Substitutions in a nanobody against a DUF3768 domain-containing protein

Target sequence: MSQSSPNAMSQAERIARVAELNDALRRSIHSPGRNQIVMTAGVAALIGDVALFRGFRRRAEIIRIVRDYDSFTPDNDPVGEHDFGRFEFEDAILYWKIDYYDLELAYGSADAAKPEVTTRVLTILLADEY

Starting nanobody, numbered sequentially along the chain: EVQLVESGGGLVQTGDSLRLSCAASGSISRFSSMAWFRQAPGKQRELVARVRSNGSTTYADFAKVRFTISRDTAKQTVYLQMSSLRPEDTAVYYCAVFDGAHTYWGQGTQVTVSS

Predicted structure:
């Protein structure tokens, strides 16, 4: 029987909860709710004009890769939060990352395991911008 | 290649404070995250605290109140201020830096808290 309080989580359970919330944001990347999905100027330049088929297709493919990302290892995700990933797209190296802010986006979140006090911002960026 | 040098460990008494430092050498992105982990004898290595490049932090429950992680970006150094130390905090404390592809680990510094 656990001796922790009703709301106490072990470190492993807390990390798993954060990873679950991060995975949920990526998997619903088209409907982030109050969270945010951001592409940097460098990624926008790589995509090009989305009114053209090539730009539309490039954006869709980048979003698909991020949505479906599952290549976490102890070396590239030592905390286990599923908050960062690296991928290739058309000979460029890109990253996605999730940052945890308070609801006003002024400071870091008080508790990334609690979506009610957290705004998640997923950023897609070029590796050389990082 | 990043090299990490931890310092500040030692033998202290219950209730004491201790400050650990970890300096990174070599090329490290200013956007890297830095962390402290610890491993007690016979236990798995566990996160103590992590600070990301935007200043956001993650703490284990045992560390939330008593420990503070901070970084000095100009010096490529991460600190762990430990207060109200307890015997169960006895462990080897490891610095870790994640640079976007790999995690680099220090050799560890021993913290021993006597009754």
């Amino acid at each position: 029987m656990s001796q922790s309080s009703p709301n106490a989580m072990s470190q492993a359970e807390r990390i798993a909860r954060v990873a679950e919330l991060n995975d949920a944001l990526r998997r619903s990347i088209h409907s982030p709710g109050r969270n945010q999905i951001v592409m940097t100027a460098g990624v926008a330049a790589l995509i090009g004009d989305v009114a053209l088929f090539r730009g539309f297709r490039r954006r869709a493919e980048i979003i698909r890769i991020v949505r479906d990302y599952d290549s976490f290892t102890p070396d590239n995700d030592p905390v286990g939060e599923h908050d960062f990933g690296r991928f290739e797209f058309e000979d460029a190296i890109l990253y996605w990352k999730i940052d945890y802010y308070d609801l006003e986006l002024a400071y870091g979140s008080a508790d990334a395991a609690k979506p009610e006090v957290t705004t998640r911002v997923l950023t897609i960026l070029l590796a050389d911008e990082y | 290649e990043v090299q990490l040098v931890e310092s500040g460990g030692g033998l202290v008494q219950t209730g004491d404070s201790l400050r650990l430092s970890c300096a990174a050498s070599g090329s490290i992105s200013r956007f890297s995250s830095m962390a402290w982990f610890r491993q007690a004898p016979g236990k798995q290595r566990e996160l103590v605290a992590r600070v990301r490049s935007n200043g956001s932090t993650t703490y284990a429950d045992f560390a939330k109140v008593r420990f503070t992680i901070s970084r000095d970006t100009a010096k490529q150094t991460v600190y762990l201020q430990m207060s109200s130390l307890r015997p169960e905090d006895t462990a080897v404390y490891y610095c870790a830096v994640f640079d976007g592809a790999h995690t680099y680990w220090g050799q560890g510094t021993q913290v021993t808290v006597s009754s």

All structures and outcomes described here come from computer predictions, and none from measurements of binding.

Round 1 tested T58R+G100L on the starting nanobody, the first incumbent. Its Thr58, in CDR2, hydrogen-bonded to target Glu81, while Gly100, in CDR3, lay just within reach of target Phe84, Arg86, Tyr95 and Tyr130. The pair was predicted to destabilize the complex severely and was discarded. No reliable binding pose emerged. Leucine may have been too bulky for a glycine site, or arginine may have crowded the nanobody's Arg50 and Arg52 with more positive charge.

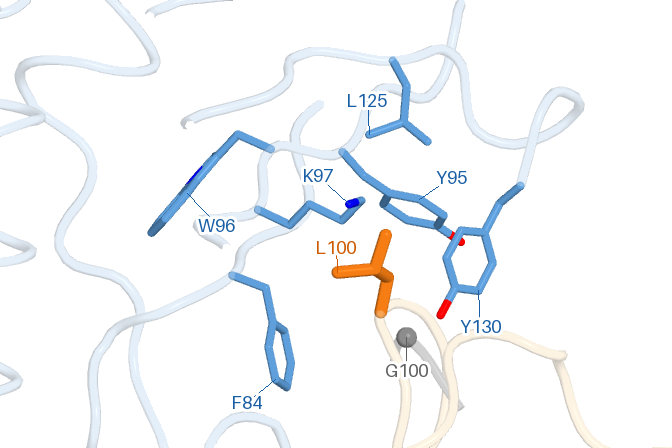
G100L near target Phe84, Tyr95 and Tyr130, with the old side chain in gray, the new one in orange and target residues in blue. These views use one predicted model apiece and draw its polar contacts as dashes; a bond that most other predictions lack is treated as absent in the text.

Round 2 made S29G in CDR1, where serine only grazed target Tyr130. This was predicted to stabilize the complex greatly, and the variant became the incumbent. Glycine made little contact itself, but the nanobody's Ser32 gained a hydrogen bond to Tyr130 and its Phe98 packed against target Pro78 and Val79, while its Arg52 lost a salt bridge to target Asp99. A more flexible backbone may have let the interface resettle in this particular design.

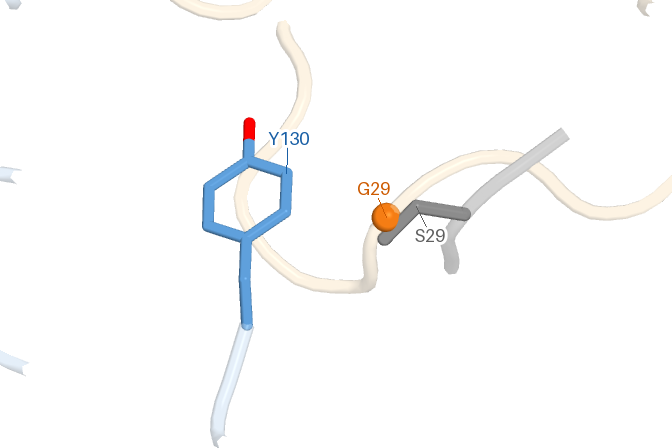
S29G beside target Tyr130.

Round 3 introduced D99L at the nanobody's own Asp99, a CDR3 residue resting against target Tyr130. The prediction was a less stable complex, so the incumbent stayed. Leucine still packed on Tyr130, but hydrogen bonds from the nanobody's Ser32 to Tyr130 and from its His102 to target Asp75 disappeared. Aspartate may have helped to position the surrounding loops.

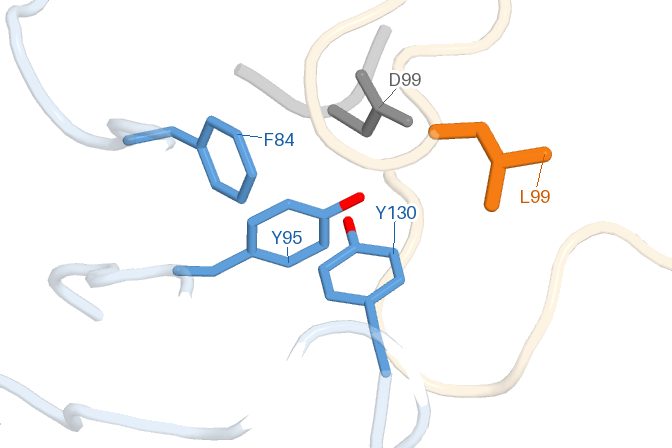
D99L with target Phe84, Tyr95 and Tyr130.

Round 4 combined F31L+A101P. In CDR1, Phe31 packed against target Lys97, Leu125 and Tyr130, and in CDR3, Ala101 touched target Arg86. Predicted stability was essentially unchanged, and neither substitution was kept. Leu31 lost Leu125 but made a backbone hydrogen bond to Tyr130, and Pro101 extended its packing to target Phe84 and Tyr95. These gains may have been offset by losses, including that of the nanobody's Ser32 bond to Tyr130.

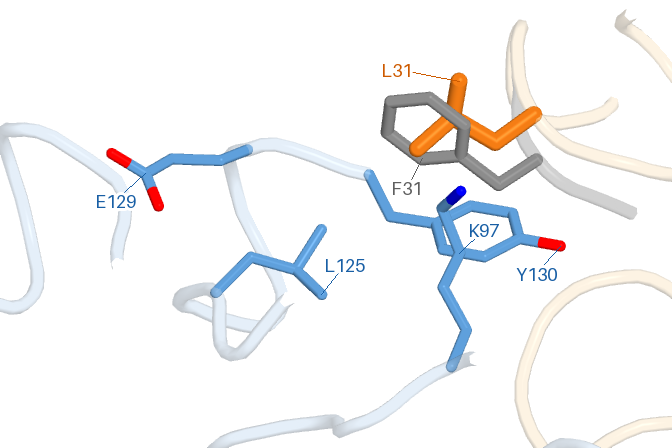
F31L among target Lys97, Leu125 and Tyr130.

Round 5 tried F31H alone, replacing the same phenyl ring that lay against target Lys97, Leu125 and Tyr130. It was predicted to destabilize the complex sharply and was dropped. Histidine made the same kinds of contact as leucine had, so contacts alone did not explain the difference. Its polar ring probably paid a higher price for leaving water, suggesting that this site preferred a hydrophobic side chain.

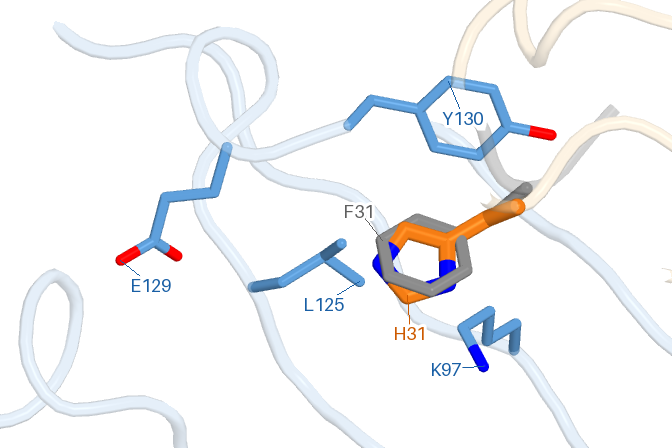
F31H among target Lys97, Leu125 and Tyr130.

Round 6 paired R52H+A101P. Arg52, in CDR2, formed salt bridges with target Glu81 and Asp83 and packed on target Tyr100, while Ala101 touched target Arg86. Together the substitutions were predicted to stabilize the complex, and both passed into the incumbent. His52 gave up the salt bridges but hydrogen-bonded to Glu81 and stayed against Tyr100. Pro101 again covered target Phe84, Arg86 and Tyr95, where its rigid ring plausibly suited the aromatic surface, although its contribution was not isolated.

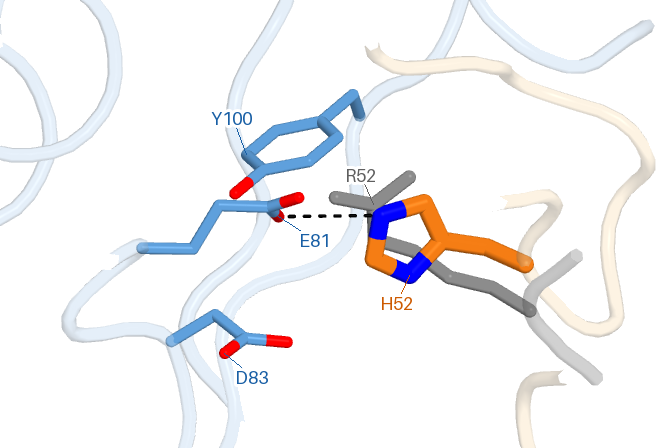
R52H with target Glu81, Asp83 and Tyr100.

Round 7 changed CDR3 with F98Q+H102K. Phe98 packed on target Pro78 and Val79, and His102 had no consistent partner. A more stable complex was predicted, making this variant the incumbent. Gln98 hydrogen-bonded to the backbone of target Asn76, the nanobody's Thr103 packed on Pro78, and Lys102 remained without a steady contact. An amide may have suited the target loop's backbone better than a phenyl ring, though an indirect effect of lysine could not be excluded.

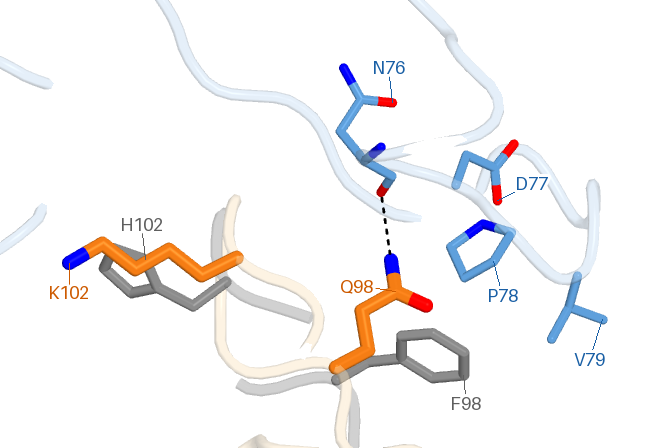
F98Q+H102K with target Asn76, Pro78 and Val79.

Round 8 tested R30N+P101L. Arg30, in CDR1, hydrogen-bonded to the backbone of target Glu129, and Pro101 sat on target Phe84, Arg86 and Tyr95. The combination was predicted to destabilize the complex greatly and was rejected. Asn30 merely brushed target Tyr130, Leu101 kept only Arg86, and the nanobody's Phe31 and Gly100 lost their backbone bonds to Tyr130. Either asparagine's shorter reach or the loss of proline's shape could have been responsible.

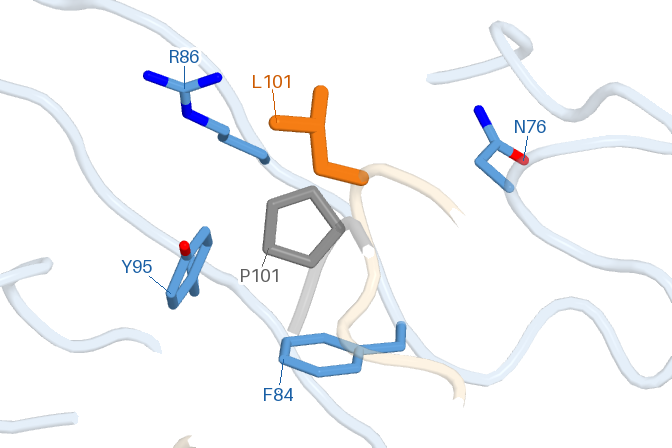
P101L with target Phe84, Arg86 and Tyr95.

Round 9 brought together G29E+Y59M. Gly29 made only slight contact with target Tyr130, as did Tyr59, in CDR2, with target Arg14. Predicted stability fell steeply, and the incumbent was retained. Met59 remained peripheral and Glu29 found no steady partner, while the nanobody's Arg30 and Phe31 lost hydrogen bonds to target Glu129 and Tyr130. A negative charge near that acidic end of the target may have displaced CDR1.

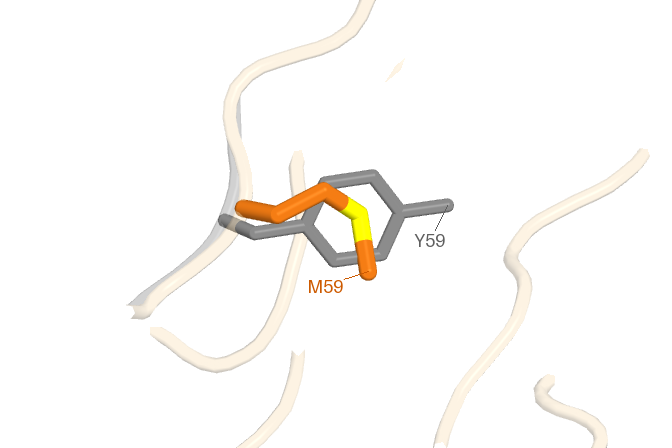
Y59M, with no target residue close enough to be drawn.

Round 10 made R50Q+S56D+T103M. In CDR2, Arg50 formed salt bridges with target Glu81 and Asp83 and packed on Val79 and Glu81, while Ser56 touched target Gly108. In CDR3, Thr103 bonded to the backbone of target Asp75 and packed on Pro78. The trio was predicted to destabilize the complex severely and was set aside. The variant had no dependable pose. Removing a positive charge and adding a negative one opposite an acidic patch was a plausible cause, as was losing threonine's hydroxyl.

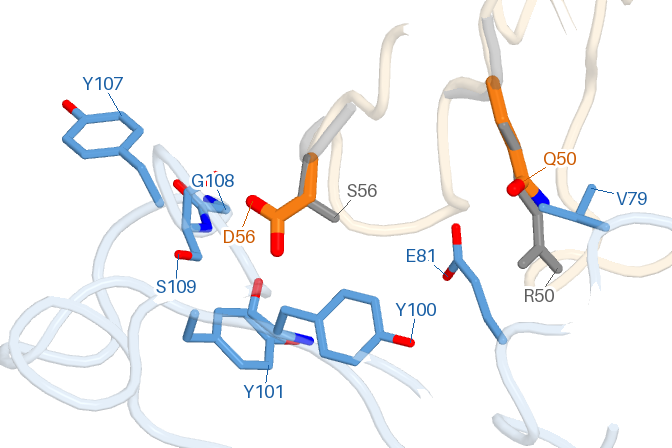
S56D and R50Q laid onto the earlier design's pose, with target Val79, Glu81, Tyr100 and Gly108.

Round 11 applied G29S, restoring serine where glycine skimmed target Tyr130. It was predicted to leave stability about the same, so glycine stayed. Ser29 packed on Tyr130, but the nanobody's residues 30 to 32 lost hydrogen bonds to target Glu129 and Tyr130. The large advantage of glycine in round 2 apparently depended on the rest of the sequence, which had since changed.

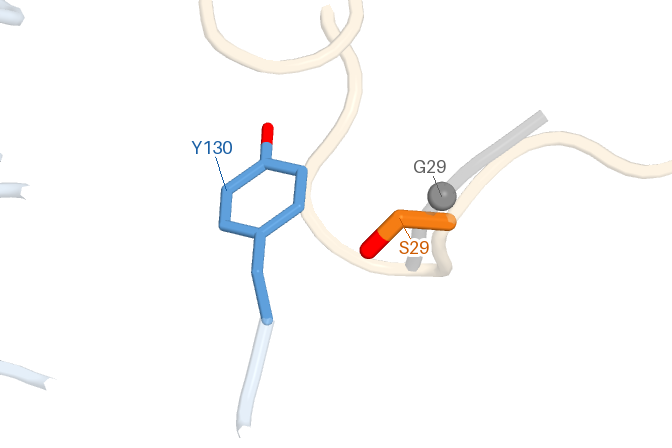
G29S beside target Tyr130.

Round 12 tried D99E+P101A. The nanobody's Asp99 by then only grazed target Tyr130, while Pro101 packed on target Phe84, Arg86 and Tyr95. Strong destabilization of the complex was predicted, and both were discarded. Glu99 added no contact, Ala101 retained only glancing ones, and the nanobody's Ser32 lost its backbone bond to Tyr130. The result fitted a packing role for proline, but lengthening the aspartate may also have disturbed the loop.

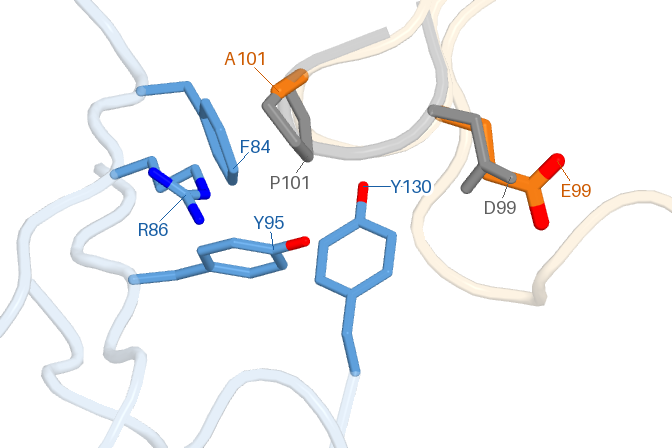
P101A and D99E with target Phe84, Arg86, Tyr95 and Tyr130.

Round 13 combined R30E+R50I+D99Y. Arg30 bonded to the backbone of target Glu129, Arg50 paired with target Glu81 and Asp83, and the nanobody's Asp99 lay at the edge of target Tyr130. These substitutions were predicted to destabilize the complex greatly and went no further. Tyr99 packed on Tyr130, but Glu30 had no steady contact and Ile50 could form no salt bridges. Losing both arginines opposite acidic residues probably outweighed any added packing.

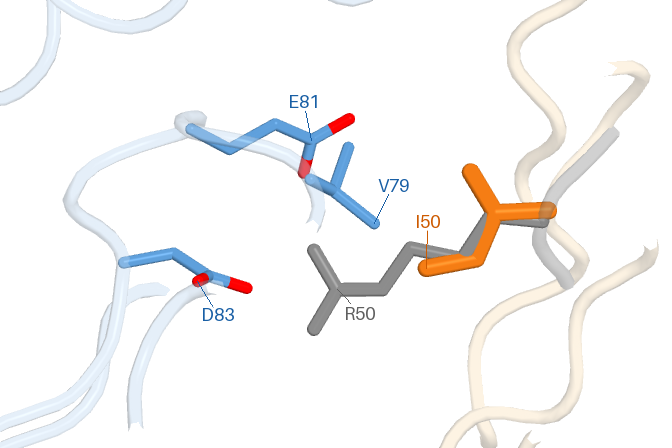
R50I facing target Val79, Glu81 and Asp83.

Round 14 tested G29S+F31L+T58L. Gly29 brushed target Tyr130, Phe31 packed on target Lys97 and Tyr130 with a backbone bond to the latter, and Thr58 hydrogen-bonded to target Glu81. The set was predicted to stabilize the complex and became the incumbent. Ser29 and Leu31 both packed on and hydrogen-bonded to Tyr130, although the nanobody's Arg30 lost its bond to target Glu129. Leu58 lay against Glu81 and reached Arg14 and Ile15 on a target helix. This new packing was a likely contributor, since the other substitutions had appeared in neutral rounds, but T58L was never tested alone.

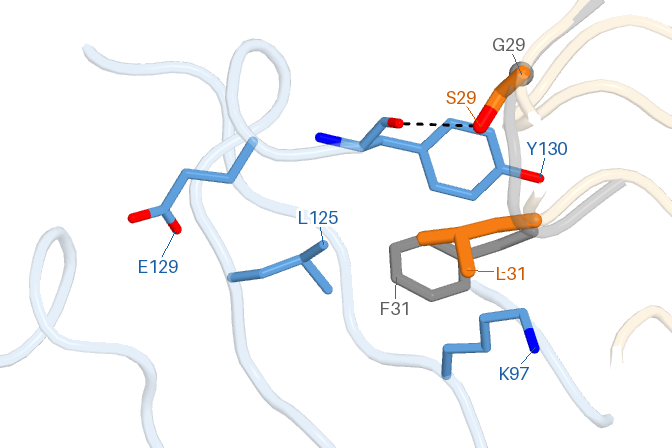
F31L and G29S with target Lys97, Glu129 and Tyr130.

Round 15 introduced L31I+D99N. Leu31 held target Tyr130 through packing and a backbone bond, whereas the nanobody's Asp99 scarcely reached it. A far less stable complex was predicted, leaving the incumbent in place. Neither new residue kept a steady contact, and the nanobody's Ser29 also lost its packing on Tyr130. Isoleucine's branch next to the backbone may have distorted CDR1, or the aspartate's charge may have mattered indirectly.

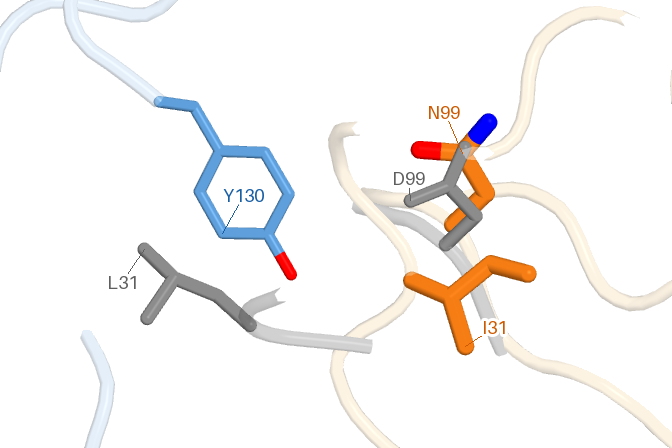
L31I+D99N near target Tyr130, with the old binder laid onto the new pose.

Round 16 paired L31F+Y59L. Leu31 packed on and bonded to target Tyr130, and Tyr59 lightly touched target Gln11 and Arg14. The pair was predicted to have little effect on stability and was not adopted. Phe31 regained target Lys97 and Leu59 stayed peripheral, while the nanobody's Leu58 and Asp61 lost contacts with Arg14. Position 31 seemed to accept either leucine or phenylalanine.

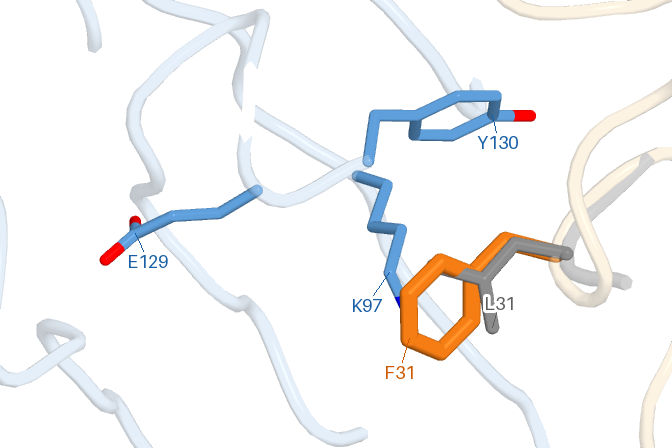
L31F with target Lys97, Glu129 and Tyr130.

Round 17 made S32T in CDR1, where serine formed a backbone hydrogen bond with target Tyr130. This single added methyl group was predicted to destabilize the complex sharply, so serine stayed. Thr32 only skimmed target Phe84 and Tyr130, and the nanobody's Ser29 and Leu31 lost their packing on Tyr130, despite new contacts from its Arg30. The branched side chain probably did not fit the loop's arrangement around the tyrosine.

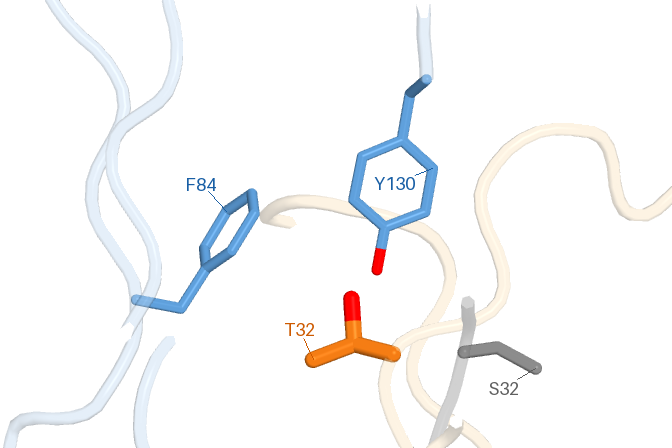
S32T beside target Phe84 and Tyr130.

Round 18 tried L31V+G100T. Leu31 and Gly100 each made a backbone hydrogen bond with target Tyr130, and Leu31 also packed on it. The prediction was a large loss of stability, and the variant was rejected. Val31 packed on target Phe84, Lys97 and Tyr130, and Thr100 packed on Phe84 and Arg86 and bonded to target Tyr95. However, both bonds to Tyr130 vanished, and the nanobody's Pro101 left Phe84. The new contacts seemed to come at the expense of a better loop arrangement.

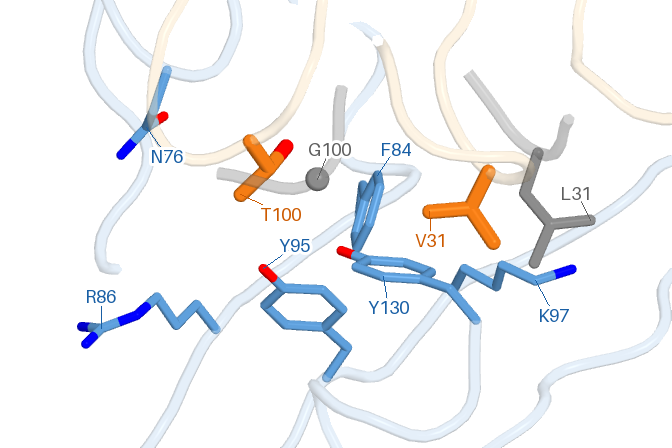
G100T and L31V with target Phe84, Arg86, Tyr95, Lys97 and Tyr130.

The best design overall came from round 14. It carried F31L+R52H+T58L+F98Q+A101P+H102K, with position 29 back at its original serine. It had a confidently modelled interface and was predicted to form a much more stable complex than the starting nanobody.

Final nanobody: EVQLVESGGGLVQTGDSLRLSCAASGSISRLSSMAWFRQAPGKQRELVARVHSNGSTLYADFAKVRFTISRDTAKQTVYLQMSSLRPEDTAVYYCAVQDGPKTYWGQGTQVTVSS

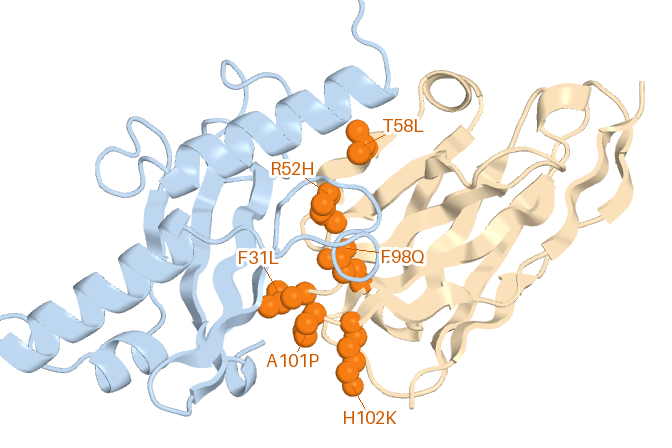
The final complex, with the target in pale blue, the binder in pale orange and side chains that differ from the start as orange spheres.

Taken together, the predictions favored a binder that gathered around target Tyr130, using serine or glycine at 29, leucine or phenylalanine at 31, serine at 32 and glycine at 100. They favored Pro101 against target Phe84, Arg86 and Tyr95, and polar Gln98 and Thr103 along the backbone of target Asp75 and Asn76. At the acidic patch of target Glu81 and Asp83, they favored a positive Arg50 with hydrogen-bonding His52 beside it, while hydrophobic Leu58 reached target Arg14 and Ile15. Framework residues completed the interface, with Phe37, Leu47 and Trp105 covering target Pro78 and Val79, and Asp61 pairing with target Arg14.

The clearest things to avoid, each tested alone, were histidine at the binder's position 31, threonine at 32 and leucine at 99. Evidence from combined substitutions also argued against isoleucine or valine at 31, any side chain at 100, acidic residues at 29, 30 or 56, and replacing the binder's Arg50, Asp99 or Pro101. The predictions generally favored preserving the fit of the loops around target Tyr130 over adding bulk for extra contacts.